The binder, a nanobody, covered a patch of a bacterial YcfA family protein where loops met helices. The loops offered mostly nonpolar surface, with aromatic rings, prolines and glycines, while the helices added charged side chains, notably arginines. All structures and outcomes described here were computed predictions, and none was measured in an experiment.

Target sequence: MKTPRNLHGSKLVDHLVRCWGYRRAHQTGSHIHLRTDFPTGQTVIIPDHRPLKVGTLNSILDQVAYHRGVPRQDILRDL

Starting nanobody, numbered sequentially along the chain rather than by an antibody scheme: EVQLVESGGGVVQPGGSLRLSCAASGFAKGYQIDYWYRQAAGIERELIASISFTGFTNYVDSVKGRFTISRDNSENTMYLQMNSLRAEDTGLYYCARIVLYGSPDRPAVMYWGQGTLVTVSS

Folding the sequences together gives this model.
Amino acid sequence: MKTPRNLHGSKLVDHLVRCWGYRRAHQTGSHIHLRTDFPTGQTVIIPDHRPLKVGTLNSILDQVAYHRGVPRQDILRDL
Amino acid sequence: EVQLVESGGGVVQPGGSLRLSCAASGFAKGYQIDYWYRQAAGIERELIASISFTGFTNYVDSVKGRFTISRDNSENTMYLQMNSLRAEDTGLYYCARIVLYGSPDRPAVMYWGQGTLVTVSS
């Protein structure tokens, strides 16, 4: 399961909103704040970079995966 | 009408075992993550276990090694096997499901069961 290279921050935002039940809460500068209430409350911050640095992408994927109780590759499906 | 219905709660002595069931009905196809929560009197509801749509499981430390979450897709039923029960496991146990449809016309929704009571007492 390879982390995609050259993924834009906006593409990750759209994926999490459309497929993973997040909503856009607000944006501070280039940082987009996504919110979910499931399974508990969480805010995830995604830089609107083109592309995301791989380290930043990995950190976001780990944060979402841990919160949802799923492996990272489930989040990468259909990305 | 979508429903989650728990069963299998009861009274058991310390060290005993119970198996909880969560029957799901009325759900459209989608990506599902199933959860067990528990709530002791006067305490905030606690997430204790999860199972992803691909079968990946996760547990909080207080139940690891004692509880096992599982799912029978052919029966549309999730289970929680609870072994080595302790007095502090007493509480109301809820199953819950998040359904991820991947469409703005079908937002992700968290569904809850009504709860089943587990009492661990001498």

In the starting model, the binder's Tyr35, Tyr37, Leu47, Ile98 and Met110 gathered around the target loop carrying Phe38 and Pro39. Its Ile33, Ser52 and Phe56 covered the target stretch from Arg68 to Pro71, and its Tyr31 and Phe53 reached target Arg77. CDR3 also extended over target Arg18 and Trp20. This design was the first running best, and each mutant was made from the running best of the moment.

Ser52Lys, in CDR2, scored below the running best. The binder's serine had rested against target Val70, and with lysine the nanobody could no longer be placed reliably on the target. A long, charged side chain was probably hard to accommodate where a very short one had met a nonpolar surface. Serine was kept.

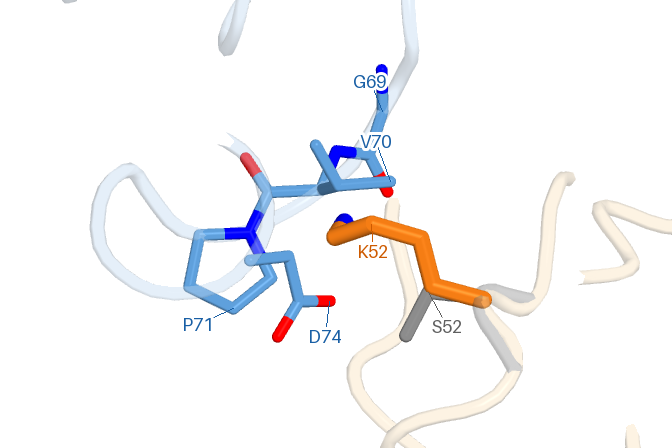
Ser52Lys laid onto the earlier design's pose near target Gly69, Val70, Pro71 and Asp74, with the old side chain gray, the new one orange and the target's residues blue. These views use one predicted model apiece and draw its polar contacts as dashes; the description keeps to bonds found in a majority of the models.

In CDR3, Ile98Tyr also scored below the running best and was dropped. Isoleucine had made a hydrophobic contact with the ring of target Phe38, whereas the mutant gave no trustworthy complex. Tyrosine can pair well with another aromatic ring, but it needs more room and a partner for its hydroxyl, and this site may have offered neither.

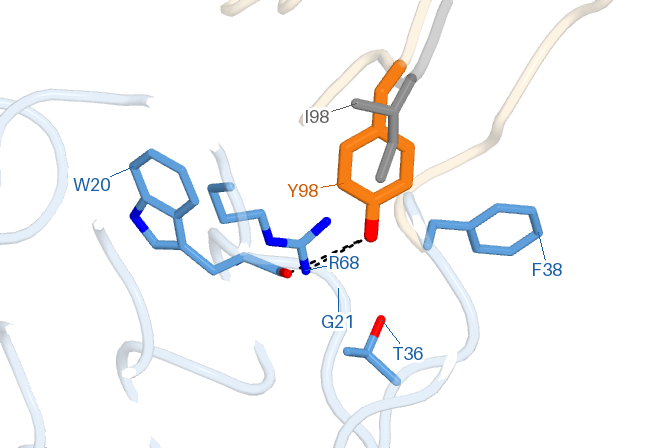
Ile98Tyr with target Trp20, Gly21, Thr36, Phe38 and Arg68.

Leu100Phe, further along CDR3, scored about level with the running best. Leucine had lain against target Trp20; phenylalanine held that contact and also reached target Gly21 and Arg68. Either hydrophobic side chain seemed able to cover the tryptophan, and touching more of the target brought no evident gain. Leucine stayed.

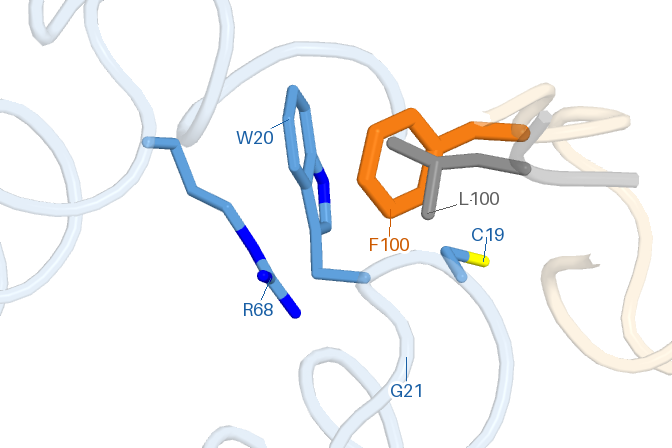
Leu100Phe beside target Cys19, Trp20, Gly21 and Arg68.

The CDR3 mutation Gly102Asp made no clear difference to the ranking. Glycine had formed a backbone hydrogen bond to target Arg18, and aspartate formed a salt bridge with the same residue instead. The charges were complementary, but one polar interaction had replaced another, and the cost of taking water away from charged groups may have cancelled any benefit. The mutation was not carried forward.

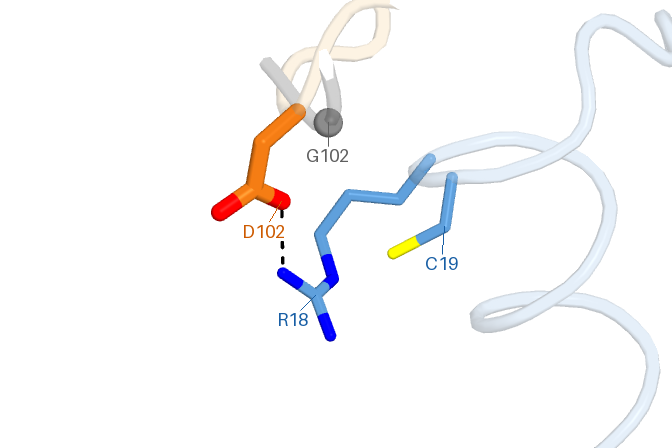
Gly102Asp next to target Arg18 and Cys19.

With Tyr35Arg, in CDR1, the design scored below the running best. The tyrosine had done two jobs, laying its ring against target Pro39 and hydrogen bonding to the backbone of target Arg68. With arginine, the binder's placement became uncertain. Arginine can donate hydrogen bonds, but it probably made a poor substitute for the ring, and it would have brought positive charge close to a target arginine. Tyrosine was retained.

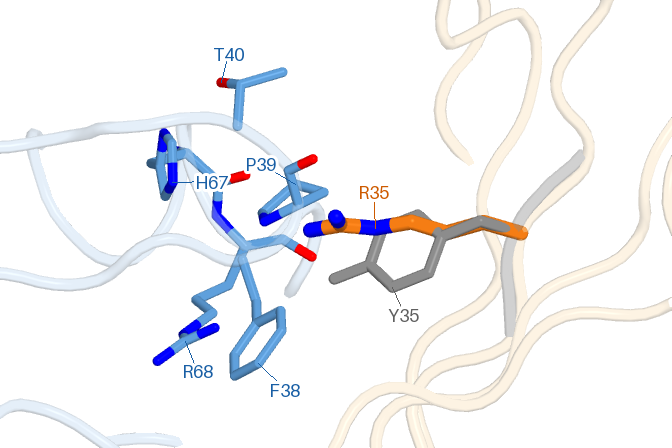
Tyr35Arg overlaid on the earlier design's pose, with target Phe38, Pro39, Thr40, His67 and Arg68.

Ala108Tyr, in CDR3, was set aside after scoring below the running best. The alanine had only grazed target Gly21 and Phe38, and the tyrosine mutant had no well-defined position on the target. A light contact need not mean that there is space to fill, and the large ring may have crowded the target or the binder's own loop.

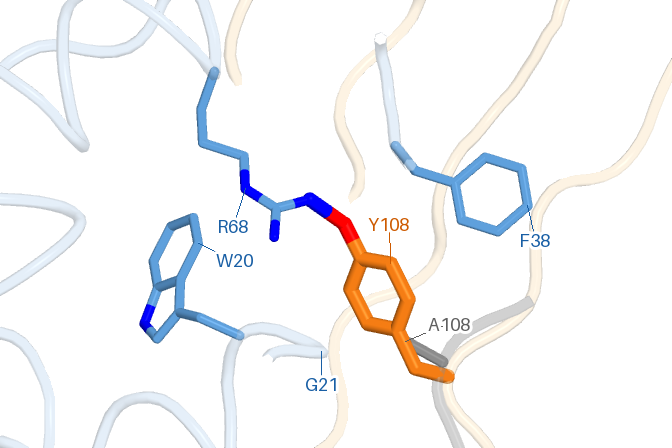
Ala108Tyr among target Trp20, Gly21, Phe38 and Arg68.

Tyr35Thr scored below the running best as well, and was not kept. Threonine preserved a hydroxyl at this CDR1 position, yet no dependable complex was predicted. It was probably too short to cover target Pro39 and reach the backbone of target Arg68 as tyrosine had. Because threonine is small and neutral, the result suggested that losing the tyrosine was costly even without added charge.

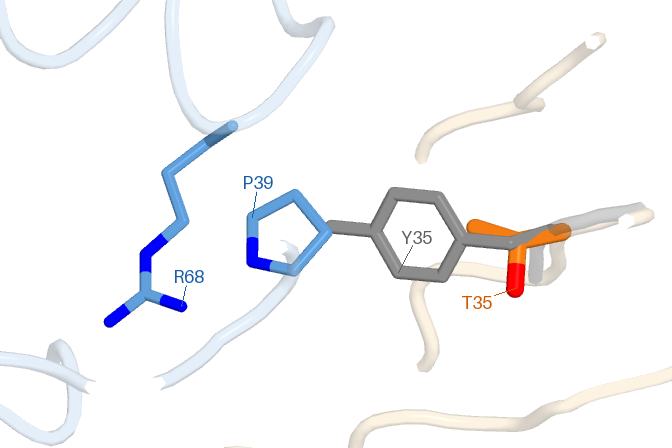
Tyr35Thr placed on the earlier design's pose beside target Pro39 and Arg68.

The CDR3 mutant Leu100Ser came in below the running best, so leucine again stayed. Where leucine had covered target Trp20, serine offered little nonpolar surface, and the prediction no longer settled on a binding arrangement. Taken with the tolerated phenylalanine, this pointed to a need for a sizeable hydrophobic side chain against the tryptophan.

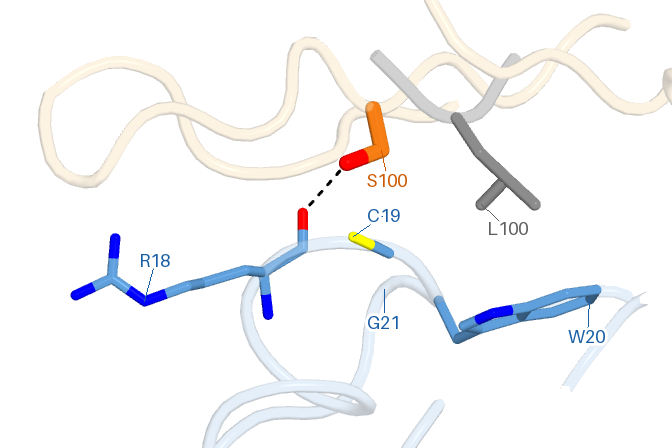
Leu100Ser with target Arg18, Cys19, Trp20 and Gly21.

Phe56Gln, in CDR2, scored below the running best. The phenylalanine ring had spread across target Gly69, Val70 and Pro71, while the glutamine mutant could not be positioned with any certainty. Glycine leaves the backbone exposed, and valine and proline are nonpolar, so this loop plausibly suited a flat hydrophobic ring better than a flexible amide. The ring was kept.

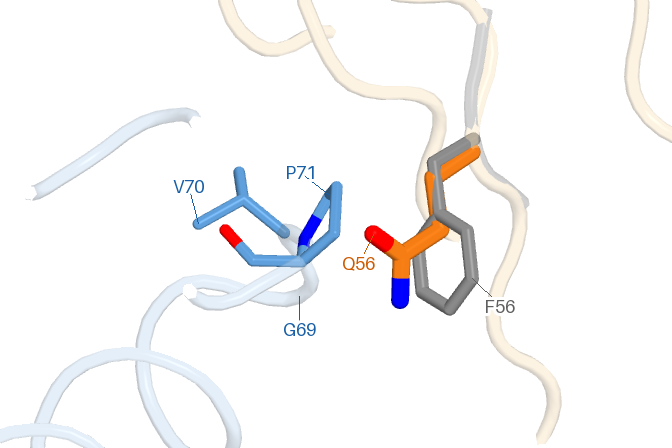
Phe56Gln superimposed on the earlier design's pose at target Gly69, Val70 and Pro71.

Back in CDR1, Tyr35Glu scored below the running best and was discarded. The modelled complex was too uncertain to show what replaced the tyrosine's contacts with target Pro39 and Arg68. A negative charge near an arginine might look attractive, but the original hydrogen bond had gone to that residue's backbone. A charged glutamate cannot donate such a bond and has no ring for the proline, which may explain the loss.

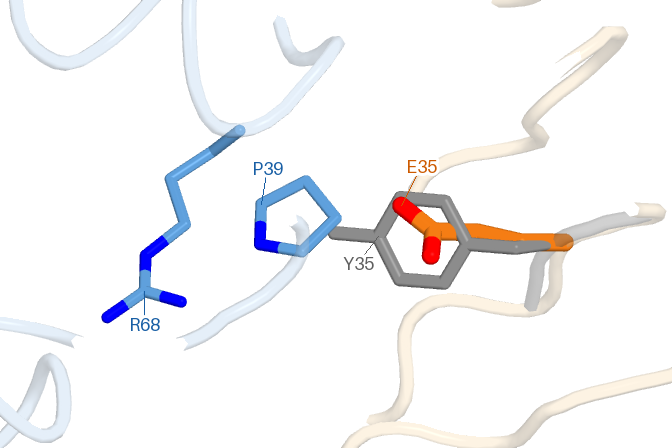
Tyr35Glu laid onto the earlier design's pose, with target Pro39 and Arg68.

Ser52Ala scored on a par with the running best. Alanine sat against target Val70 just as serine had, so the hydroxyl at this CDR2 position appeared dispensable. In light of the lysine result, small size looked like the property that mattered. With no gain from the change, serine remained.

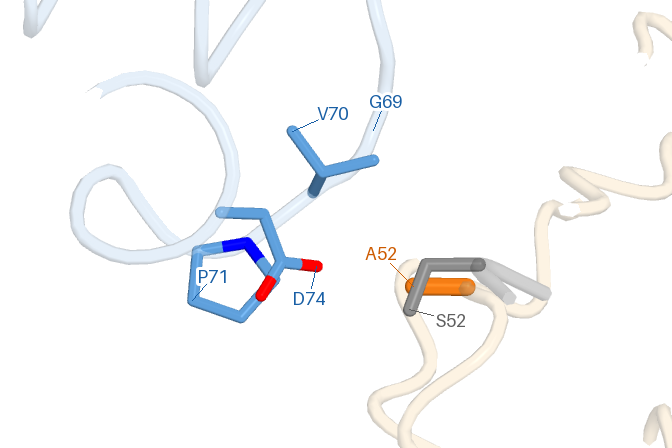
Ser52Ala near target Gly69, Val70, Pro71 and Asp74.

Nearby in CDR2, Ser50Asp put the design below the running best. Serine had made only glancing contact with target Gly69, and aspartate left the binder's position in doubt. A carboxylate held close to the target backbone may have lost water without finding a suitable partner. This mutation was dropped too.

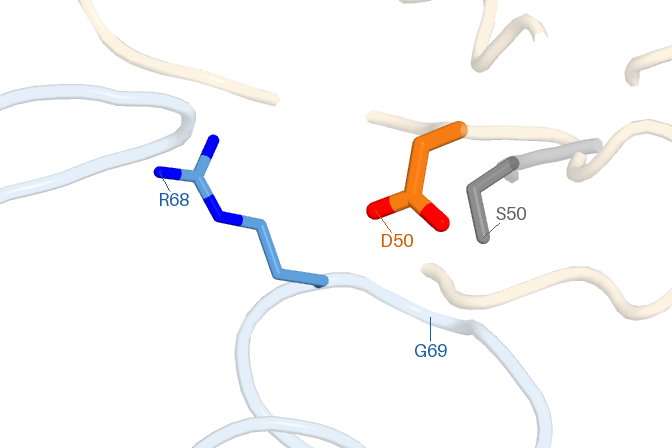
Ser50Asp beside target Arg68 and Gly69.

The CDR2 mutant Phe53Val roughly tied with the running best and was not adopted. Phenylalanine had leaned on target Asp74 and Arg77, whereas valine made no lasting contact with the target. The ring's contact with these charged residues therefore seemed to contribute little, in contrast to that of the binder's Phe56 on the nonpolar loop.

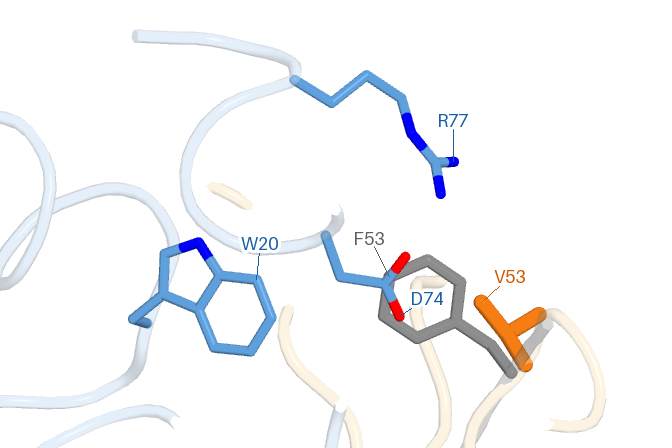
Phe53Val with target Trp20, Asp74 and Arg77.

Ser52Met scored below the running best, which stayed unchanged. The serine's contact with target Val70 gave way to an unreliable placement of the whole binder. Methionine is uncharged and chemically well matched to valine, so bulk was the simplest reading of the variants here: serine and alanine fitted, while lysine and methionine apparently did not.

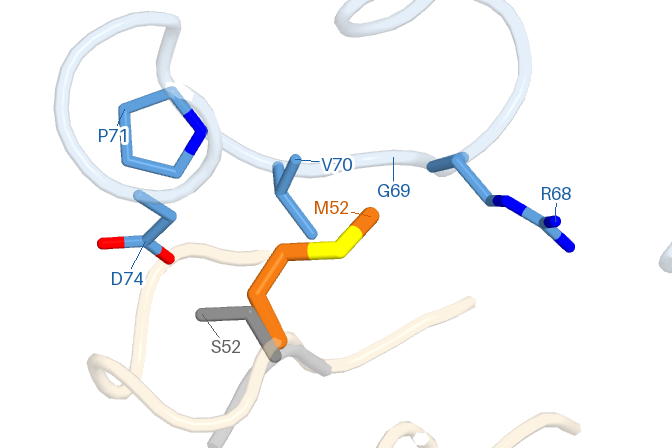
Ser52Met overlaid on the earlier design's pose among target Arg68, Gly69, Val70, Pro71 and Asp74.

The CDR1 mutant Tyr35Gln scored below the running best and was not kept. Glutamine is neutral and can donate a hydrogen bond, yet the prediction gave no convincing complex. Like arginine, threonine and glutamate, it lacked an aromatic ring. The site therefore seemed to depend on tyrosine's pairing of a ring against target Pro39 with a hydroxyl held at the backbone of target Arg68.

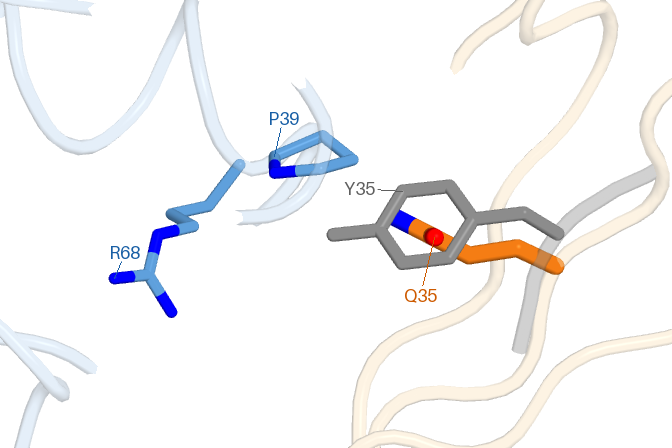
Tyr35Gln beside target Pro39 and Arg68.

Lys29Phe, in CDR1, scored above the running best and took its place. Neither lysine nor phenylalanine touched the target consistently. Elsewhere, the binder's Met110 lost its contact with target Pro39 while staying against Phe38. The contacts did not explain the improvement; an effect on the shape of CDR1 was possible but not shown.

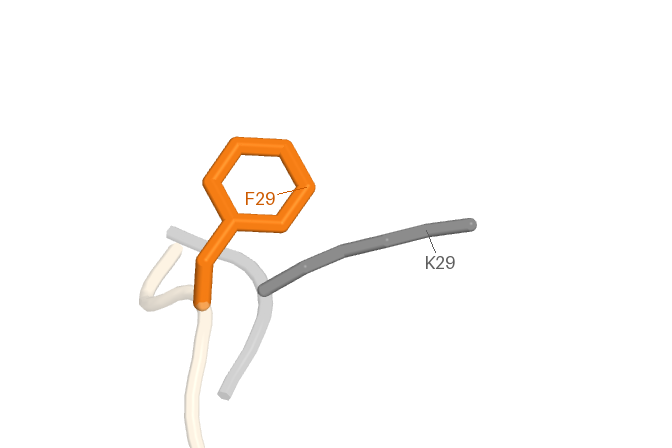
Lys29Phe on the binder, with no target residue close enough to be drawn.

Ile98Leu, made on the design carrying Phe29, scored far above the running best and was carried forward. Leucine maintained this CDR3 position's contact with target Phe38 and added one with target Arg68. The two side chains have the same size and similar hydrophobicity, but leucine branches one carbon further from the backbone. That shape probably fitted better between the phenylalanine and the arginine, without the bulk or hydroxyl that tyrosine had brought.

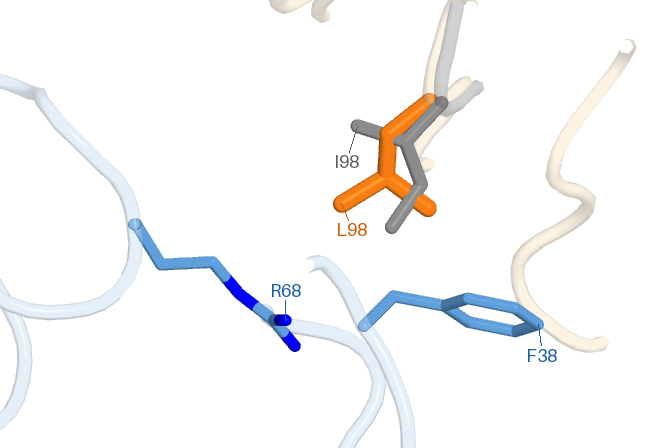
Ile98Leu with target Phe38 and Arg68.

Met110Trp, in CDR3, scored far below the new running best. Methionine had nestled against target Phe38, and with tryptophan no credible arrangement of the two proteins emerged. A slender, flexible methionine can adapt to an aromatic ring, whereas the rigid indole probably overfilled a region shared with the binder's Leu98. Methionine was kept.

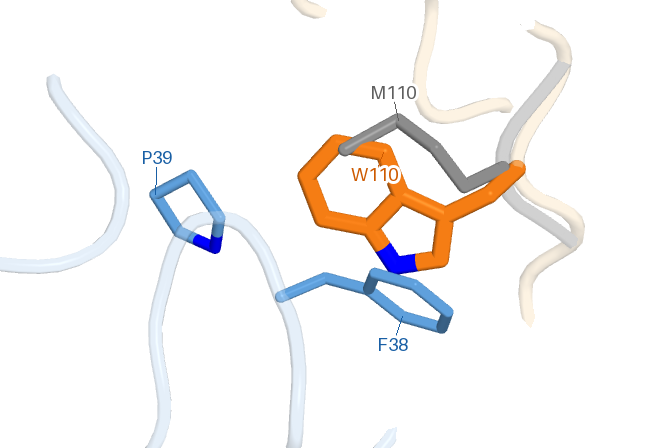
Met110Trp placed on the earlier design's pose next to target Phe38 and Pro39.

With Asn58Lys, in CDR2, the design scored above the running best, and the mutation was retained. Asparagine had only brushed target Tyr66 and Gly69. Lysine lay along Tyr66 and hydrogen bonded to its backbone, and the binder's Thr54 gained a hydrogen bond to target Asp74. The longer side chain seemed to span a gap that asparagine could not, although the gain may also have come from a small resettling of CDR2.

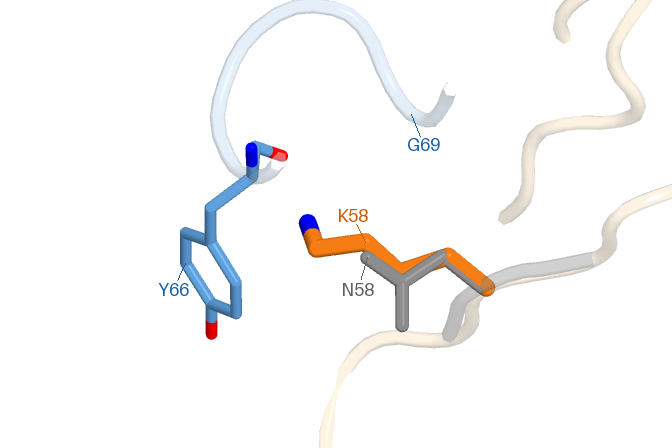
Asn58Lys with target Tyr66 and Gly69.

The best design overall combined Lys29Phe, Ile98Leu and Asn58Lys. It scored far above the starting nanobody, and its interface was predicted with confidence.

Final sequence: EVQLVESGGGVVQPGGSLRLSCAASGFAFGYQIDYWYRQAAGIERELIASISFTGFTKYVDSVKGRFTISRDNSENTMYLQMNSLRAEDTGLYYCARLVLYGSPDRPAVMYWGQGTLVTVSS

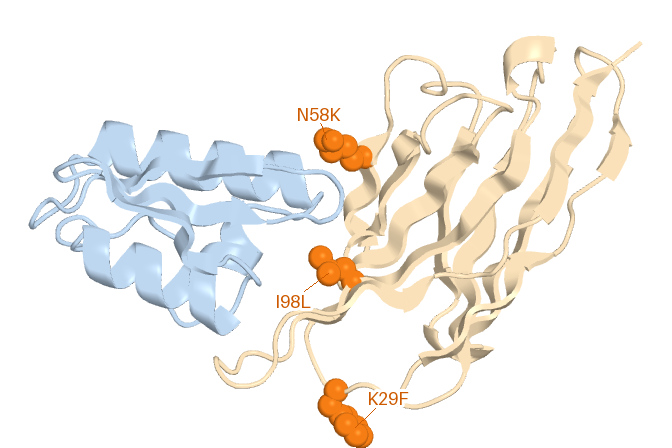
The whole final complex, with the target pale blue, the binder pale orange and the side chains changed by Lys29Phe, Ile98Leu and Asn58Lys as orange spheres.

In the final model, the binder's Tyr31 lay against target Trp20, Val70 and Asp74 instead of Arg77, and hydrogen bonded to Asp74. The binder's Phe53 and Gly102, both of which had tolerated mutation, were no longer among the main contacts.

Overall, the predictions favored a binder that covered the target's nonpolar loops with closely fitted side chains and hydrogen bonded to nearby backbone. Around target Phe38 and Pro39, that meant tyrosine at binder position 35, leucine at 98 and methionine rather than tryptophan at 110, supported by framework Tyr37 and Leu47, which were not varied. Along target Gly69 to Pro71, it meant phenylalanine at binder position 56 and a small residue at 52. Target Trp20 was best met by leucine or phenylalanine at binder position 100, and target Tyr66 by lysine at 58. Phenylalanine at binder position 29 was also favored, for reasons the contacts left open.

The predictions disfavored added bulk at binder positions 52, 98, 108 and 110, aspartate at 50, and polar or charged replacements for the side chains at 35, 56 and 100. A salt bridge to target Arg18 brought no clear benefit, and the largest gain in predicted binding came from changing the shape of a hydrophobic side chain without changing its size.